# Side-chain swaps in a minibinder against an archaeal core-binding domain

The target is the core-binding (CB) domain-containing protein from Thaumarchaeota archaeon RBG_16_49_8.

Target sequence: MEKSVSDFESVQKWKEHLAPRVSHMAVENYLWALGVFCNWAKKNPDELILEMVKSASSEDFKTSSSSRIMAYQLQDRSTTKRSKALIVKALASFYENNRVTIGD

Starting binder sequence: NSDSEFERISRLADLFQDFMDKLEDLRDELAEEGKDPSRVEKIMEEYLIRILDAVLRGRSEEVLKEIYEEAVEAMRA

The predicted pose of the binder on its target:
């Protein structure tokens, strides 16, 4: 059984940052979107962060995370434009929260 | 300031989606004009990765627009 994204400390910190700023429903939507992407990519949130950290040190490696997200966006599936947009927003928010943490 | 950065990143993500929609429309237009669809799609995809990378790095909206304009020029060439 796969571990829920909510079980990860990085995700708990992200939730704590979001909670006073957005509605409970918006937090749930962001968590759902991260989970959908993690399941598709077959990566957990820690693996996504590690990939981003590695890409910060190399131009070629920098496009690795962006390429994975782009592959999701361009896939020919029944996923709606709204759902795809939510996933980009959630990932950008998640990465920004962890970029600040990593940078300090 | 982290509150304002989250809102700015959200706007960048929205802008990325807008540019993606526009480039997909351009790709379809160029295919109807007889341009090589394989070449056009490869260029579009490479530029979309660059725009998305700019979003993830928190670049300015102007940087995203500059990459978008380069994409349009490259696809039309």
């Amino acid at each position: 059984m796969e571990k829920s994204v909510s079980d990860f400390e990085s995700v708990q910190k992200w939730k704590e940052h979001l909670a006073p700023r957005v509605s409970h429903m918006a937090v749930e939507n962001y968590l759902w979107a991260l989970g959908v992407f993690c399941n598709w990519a077959k990566k957990n949130p820690d693996e996504l962060i590690l990939e981003m950290v590695k890409s910060a040190s190399s131009e070629d490696f920098k496009t690795s995370s962006s390429s994975r997200i782009m592959a999701y966006q361009l896939q020919d599936r029944s996923t709606t434009k709204r759902s795809k947009a939510l996933i980009v927003k959630a990932l950008a928010s998640f990465y920004e929260n962890n970029r600040v943490t990593i940078g300090d | 300031n982290s509150d304002s950065e989250f809102e700015r990143i959200s706007r960048l993500a929205d802008l990325f989606q807008d540019f993606m929609d526009k480039l997909e429309d351009l790709r379809d237009e160029l295919a109807e004009e007889g341009k090589d669809p394989s070449r056009v799609e490869k260029i579009m995809e490479e530029y979309l990765i660059r725009i998305l990378d700019a979003v993830l790095r928190g670049r300015s909206e102007e940087v995203l627009k500059e990459i978008y304009e380069e994409a349009v020029e490259a696809m039309r060439a």

All structures and binding effects described here were predicted by computer rather than measured.

## Helix 1 and the contacts of helix 2

The first mutant, F16L, came out ahead in the prediction and became the working design. In binder helix 1, Phe16 had rested against target Met70 and Val88, whereas the smaller Leu only grazed Leu74 and Val88. The binder also shifted, giving up some contacts while its Glu46 formed a salt bridge with target Arg68 and its Ile49 reached Arg68 and Ala71. The benefit probably came from this repositioning.

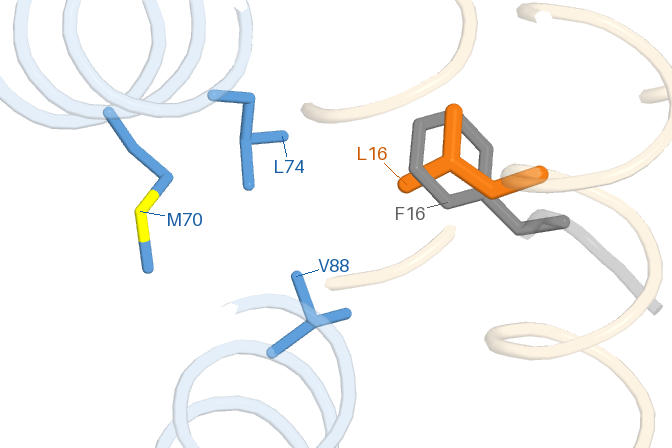
F16L with target Met70, Leu74 and Val88, showing the old side chain in gray, the new one in orange and target residues in blue. Here and below, any dashes link polar atoms that lie close in one sampled model; the description keeps to bonds found in a majority of the models.

With E5K and R57M together, computed binding went down. In helix 1, Lys5 still touched target Glu96, without the like-charge pairing of Glu5. In helix 2, Met57 lay against target Met52, Ser55 and Ala56 but lacked the arginine's hydrogen bonds to Ser55 and the backbone of Met52 and Lys62. Either swap could have been responsible, and neither was kept.

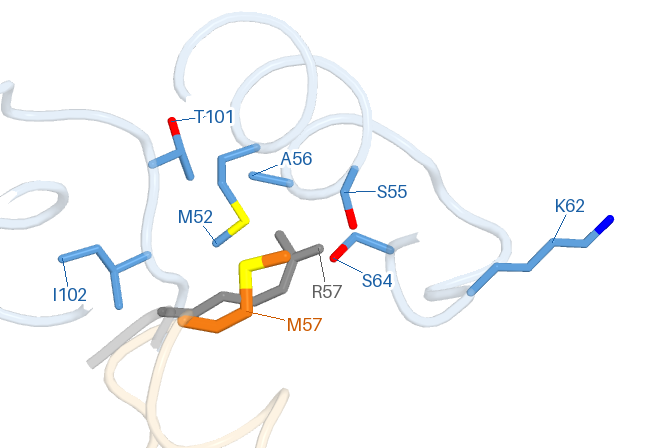
R57M with target Met52, Ser55, Ala56, Lys62, Ser64, Thr101 and Ile102.

E5Y with D53A was predicted to destabilize the complex greatly, and no reliable binding arrangement emerged. Binder Asp53, in helix 2, had hydrogen-bonded to target Ser67 and the backbone of Ser64, which an alanine side chain cannot do. That loss was a plausible cause, although Tyr5 was an unknown too.

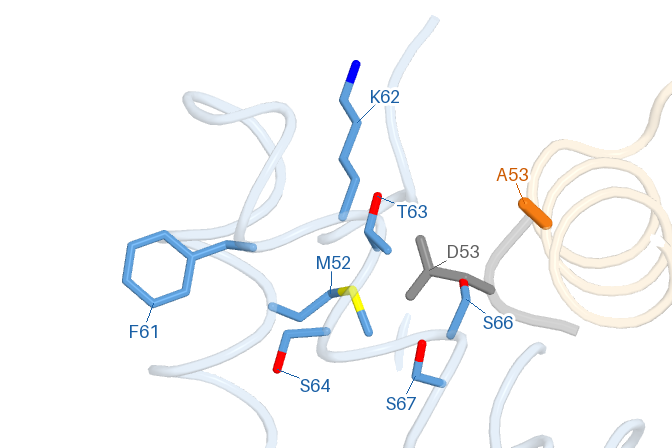
D53A with target Met52, Phe61, Lys62, Thr63, Ser64, Ser66 and Ser67.

Predicted binding was improved by F6L with A13D, and both helix 1 swaps were carried forward. Phe6 had only brushed target Val22 and Tyr30, while Leu6 settled against Leu18. Asp13 touched target Lys89 as the alanine had, now with a complementary charge, and binder Arg59 gained a salt bridge to target Asp104. The credit could not be divided between the swaps.

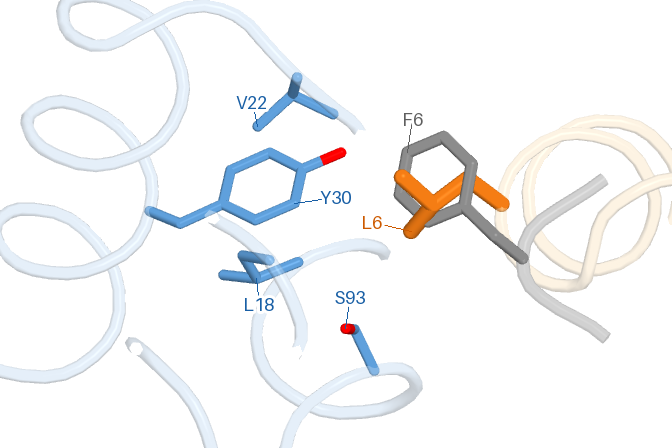
F6L with target Leu18, Val22, Tyr30 and Ser93.

M20K came out behind in the prediction and was dropped. Met20, in helix 1, had lain against target Leu74, but lysine found no lasting partner, and binder Leu52 lost touch with target Ser67 and Leu74. A charged tip probably suited this hydrophobic patch poorly.

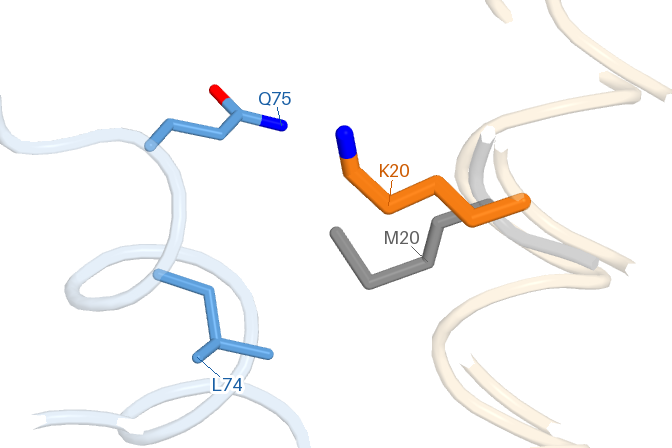
M20K with target Leu74 and Gln75.

## Helix 2 and the loop that follows it

Computed binding went down sharply for I49E with R59Y, which could not be placed on the target with confidence. Ile49 in helix 2 had fitted against target Thr63, Ser67, Arg68 and Ala71, and Arg59 in the loop had paired with target Asp104. Burying a carboxylate in place of the isoleucine may have been costly, but tyrosine also removed the charge needed for the salt bridge.

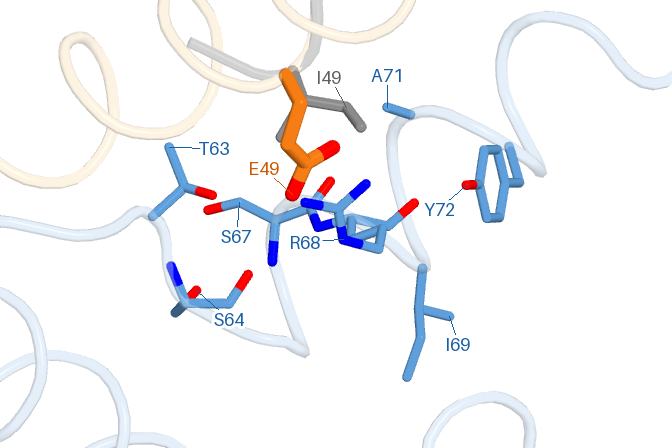
I49E, laid onto the earlier design's pose, with target Thr63, Ser64, Ser67, Arg68, Ile69, Ala71 and Tyr72.

The loop swaps G58S and S60P were predicted to be neutral together and were not adopted. Gly58 had hardly reached the target, whereas Ser58 hydrogen-bonded to its Glu96. Pro60 lost the serine's hydrogen bond to target Asp104. The binder's Arg59 also parted from Asp104, and its Leu56 from target Ala92. Gain and loss may have cancelled, or these contacts may have mattered little.

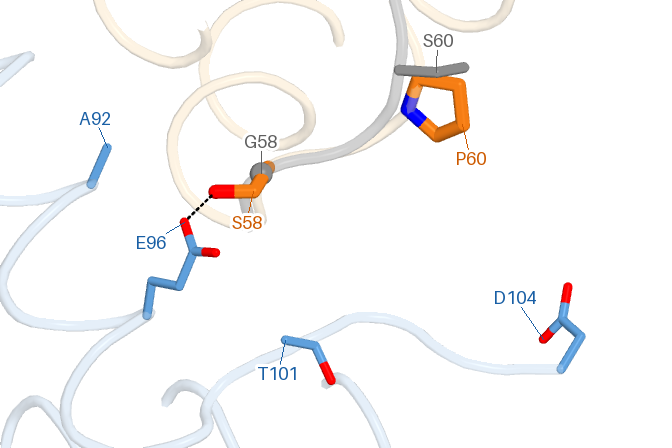
G58S and S60P with target Ala92, Glu96, Thr101 and Asp104.

E46Q left predicted binding essentially unchanged, so Glu46 stayed in helix 2. The uncharged glutamine gave up the salt bridge to target Arg68 and made no stable contact in its place. The bridge apparently contributed little, as is common when water competes for both charges.

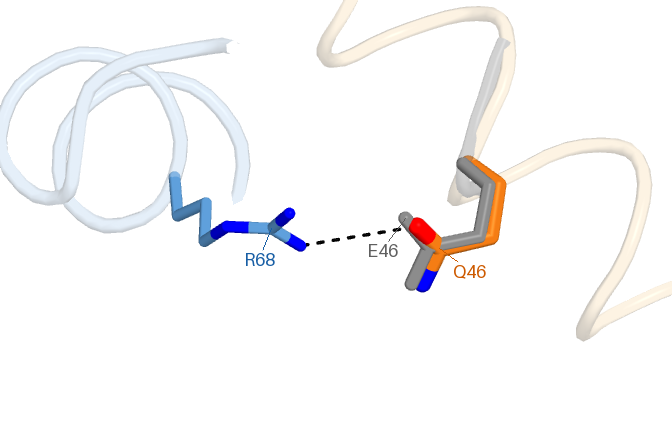
E46Q with target Arg68.

E5N with D53E came out far behind in the prediction, with no dependable model of the complex. Binder Glu5 had been hydrogen-bonded to target His17 in the working design. At position 53, glutamate kept the charge but added a methylene, perhaps overshooting target Ser64 and Ser67, though the pairing left the cause open.

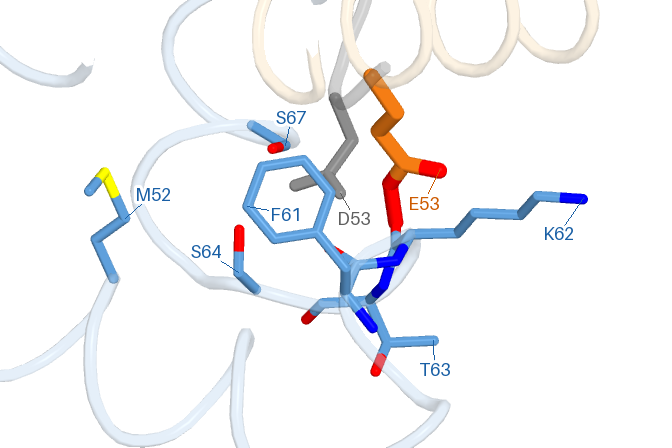
D53E with target Met52, Phe61, Lys62, Thr63, Ser64 and Ser67.

Q17E with L56K was predicted to be strongly deleterious, and the binder's placement became uncertain. Gln17 in helix 1 had only skimmed target Leu74, but Leu56 in helix 2 had nestled among target Ser67, Leu91, Ala92 and Tyr95. A charge in that largely hydrophobic pocket seemed the likelier problem.

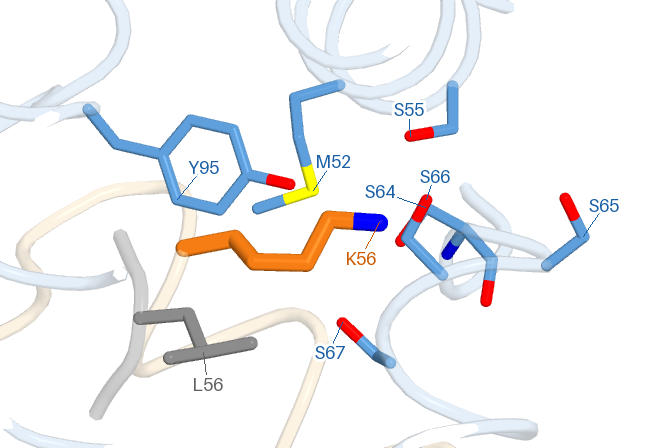
L56K, laid onto the earlier design's pose, with target Met52, Ser55, Ser64, Ser65, Ser66, Ser67 and Tyr95.

## Where the helices meet target Val88 and Ser67

D13E with L52I was predicted to stabilize the complex, and this mutant became the working design. Asp13 had touched only target Lys89, while the longer Glu13 also reached Ala85 and Val88. In helix 2, Ile52 kept the leucine's contacts with target Ser67, Met70, Ala71 and Leu74 but released Val88, against which binder Leu16 now settled. Binder Leu56 gained target Ser66, while binder Arg57 lost its hold on target Phe61 and the Met52 backbone. Together, the swaps may have improved the fit around Val88.

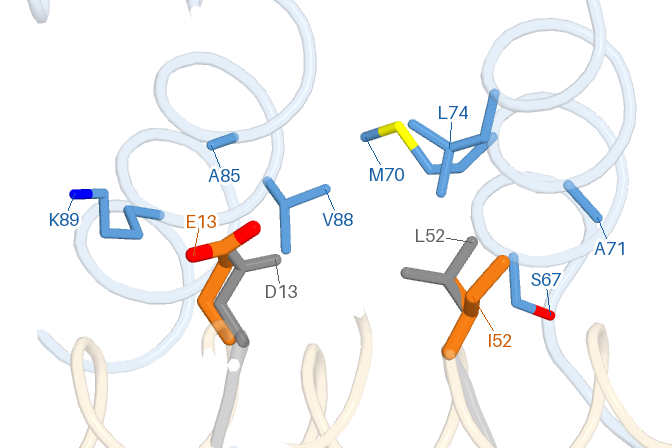
L52I and D13E with target Ser67, Met70, Ala71, Leu74, Ala85, Val88 and Lys89.

Predicted binding was greatly reduced by D3P with D53E, which yielded no trustworthy pose. Binder Asp3, at the start of helix 1, had made only glancing contact with target Arg21. Asp53 by now hydrogen-bonded to the side chains of target Ser64 and Ser67 as well as the Ser64 backbone. This second setback with glutamate suggested that length mattered there, although proline could have disturbed the helix.

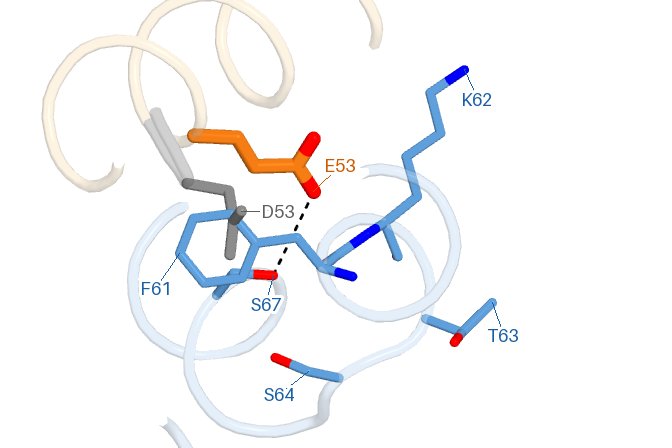
D53E with target Phe61, Lys62, Thr63, Ser64 and Ser67.

R57L came out level in the prediction and was not retained. Leucine kept contact with target Met52 but lost Ala56 and the hydrogen bonds to Ser55, Lys62 and Ile102. Those bonds thus appeared dispensable, which cautioned against blaming the earlier E5K and R57M result on lost hydrogen bonds alone.

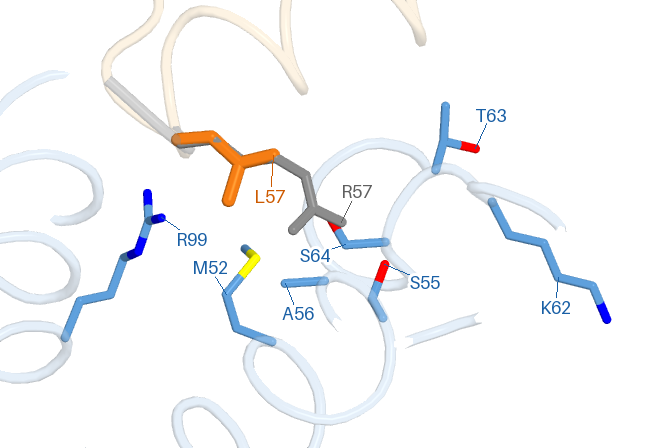
R57L with target Met52, Ser55, Ala56, Lys62, Thr63, Ser64 and Arg99.

For E45F with D53H, computed binding went down steeply and no convincing complex formed. Glu45 in helix 2 had scarcely met target Gln75. Suspicion therefore fell more on His53, whose bulkier, mostly uncharged ring seemed unlikely to reproduce the aspartate's bonds to target Ser64 and Ser67.

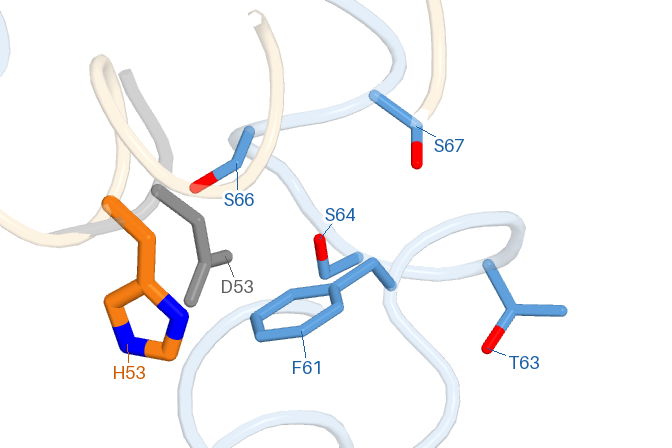
D53H with target Phe61, Thr63, Ser64, Ser66 and Ser67.

E5K with D53L was predicted to be highly deleterious, again without a credible pose. Leucine resembles aspartate in shape, but its side chain cannot accept hydrogen bonds from the target serines. Since Lys5 had allowed a defined complex in an earlier mutant, the evidence leaned toward position 53.

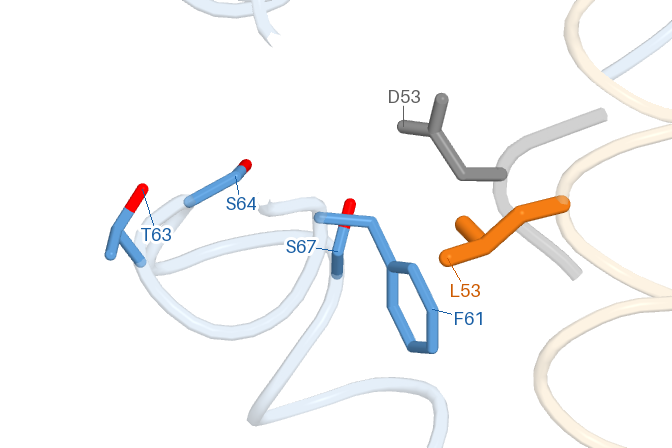
D53L with target Phe61, Thr63, Ser64 and Ser67.

D53I with L56W fell far behind in the prediction, leaving the binding mode unresolved. Isoleucine removed the carboxylate that had engaged target Ser64 and Ser67. Tryptophan may also have overfilled the space that binder Leu56 had occupied among target Met52, Ser66, Ser67, Leu91, Ala92 and Tyr95.

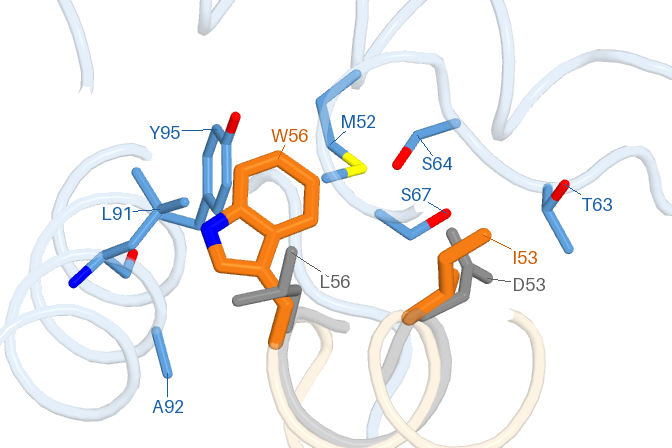
L56W and D53I, laid onto the earlier design's pose, with target Met52, Thr63, Ser64, Ser67, Leu91, Ala92 and Tyr95.

## The start of helix 1 and the loop near target Glu96

E5I with R8P was predicted to destabilize the complex severely. Binder Glu5 had touched target Glu96 and binder Arg8 had formed a salt bridge with it, but neither replacement held a consistent contact. Binder Ser2 also lost target Arg21, and binder Asp53 lost a hydrogen bond to target Ser64. Proline lacks the backbone hydrogen that a helix needs, so distortion of helix 1 was a reasonable explanation.

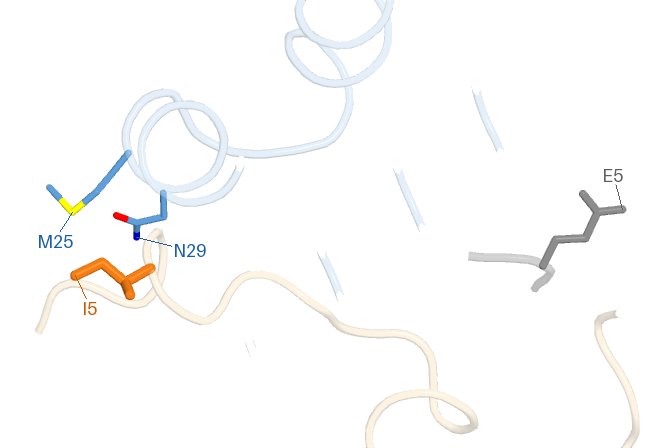
E5I, with the old binder laid onto the new pose, and target Met25 and Asn29.

With S10V and G58E, predicted binding was much reduced and no secure placement was found. Ser10 in helix 1 had only grazed target Lys89, and Gly58 in the loop had just reached target Thr101 and Ile102, so the old contacts explained little. Serine had been tolerated at position 58 alongside Pro60, but the larger, acidic glutamate may have been crowded or repelled by target Glu96.

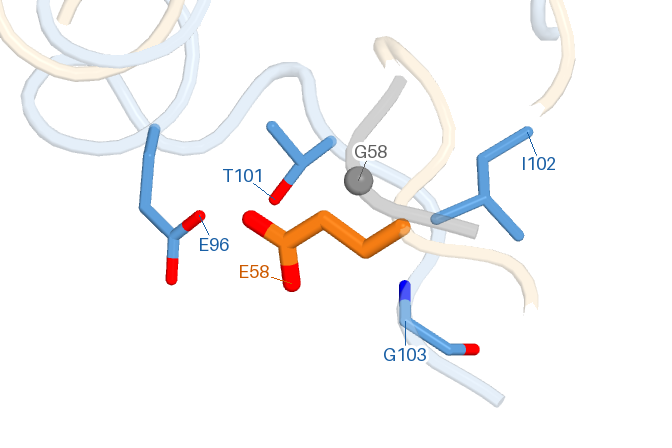
G58E, laid onto the earlier design's pose, with target Glu96, Thr101, Ile102 and Gly103.

## The whole interface

The best design was the working design that emerged from D13E with L52I. It differed from the start by F6L, A13E, F16L and L52I, came out far ahead of it in the prediction, and had a confidently modelled interface.

Final binder sequence: NSDSELERISRLEDLLQDFMDKLEDLRDELAEEGKDPSRVEKIMEEYLIRIIDAVLRGRSEEVLKEIYEEAVEAMRA

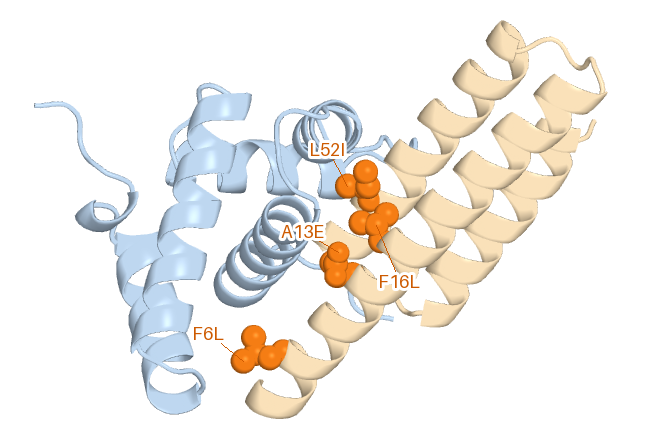
The whole final complex, with the target in pale blue, the binder in pale orange and the side chains that differ from the start as orange spheres.

The predictions favored an interface centered on binder helix 2, with Asp53 hydrogen-bonded to target Ser64 and Ser67. Every mutant that replaced this short carboxylate lost its pose, although each also carried another swap. Around it, they favored medium-sized aliphatic side chains: Ile49 against target Thr63, Ser67 and Arg68, Ile52 against target Met70, Ala71 and Leu74, and Leu56 against target Leu91, Ala92 and Tyr95.

On helix 1, the predictions preferred Leu to Phe at position 16, beside target Val88, and Met to Lys at position 20, beside target Leu74. Leu6 and Glu13, the latter lying along target Ala85, Val88 and Lys89, each arrived in a beneficial pair of swaps. The polar contacts of binder Glu46 and Arg57 could be given up at little computed cost.

The choices to avoid were a lysine at position 20 and, on the evidence of paired swaps, any replacement of Asp53, a charge at 49 or 56, a bulky ring at 56, a proline within helix 1 and a glutamate at 58.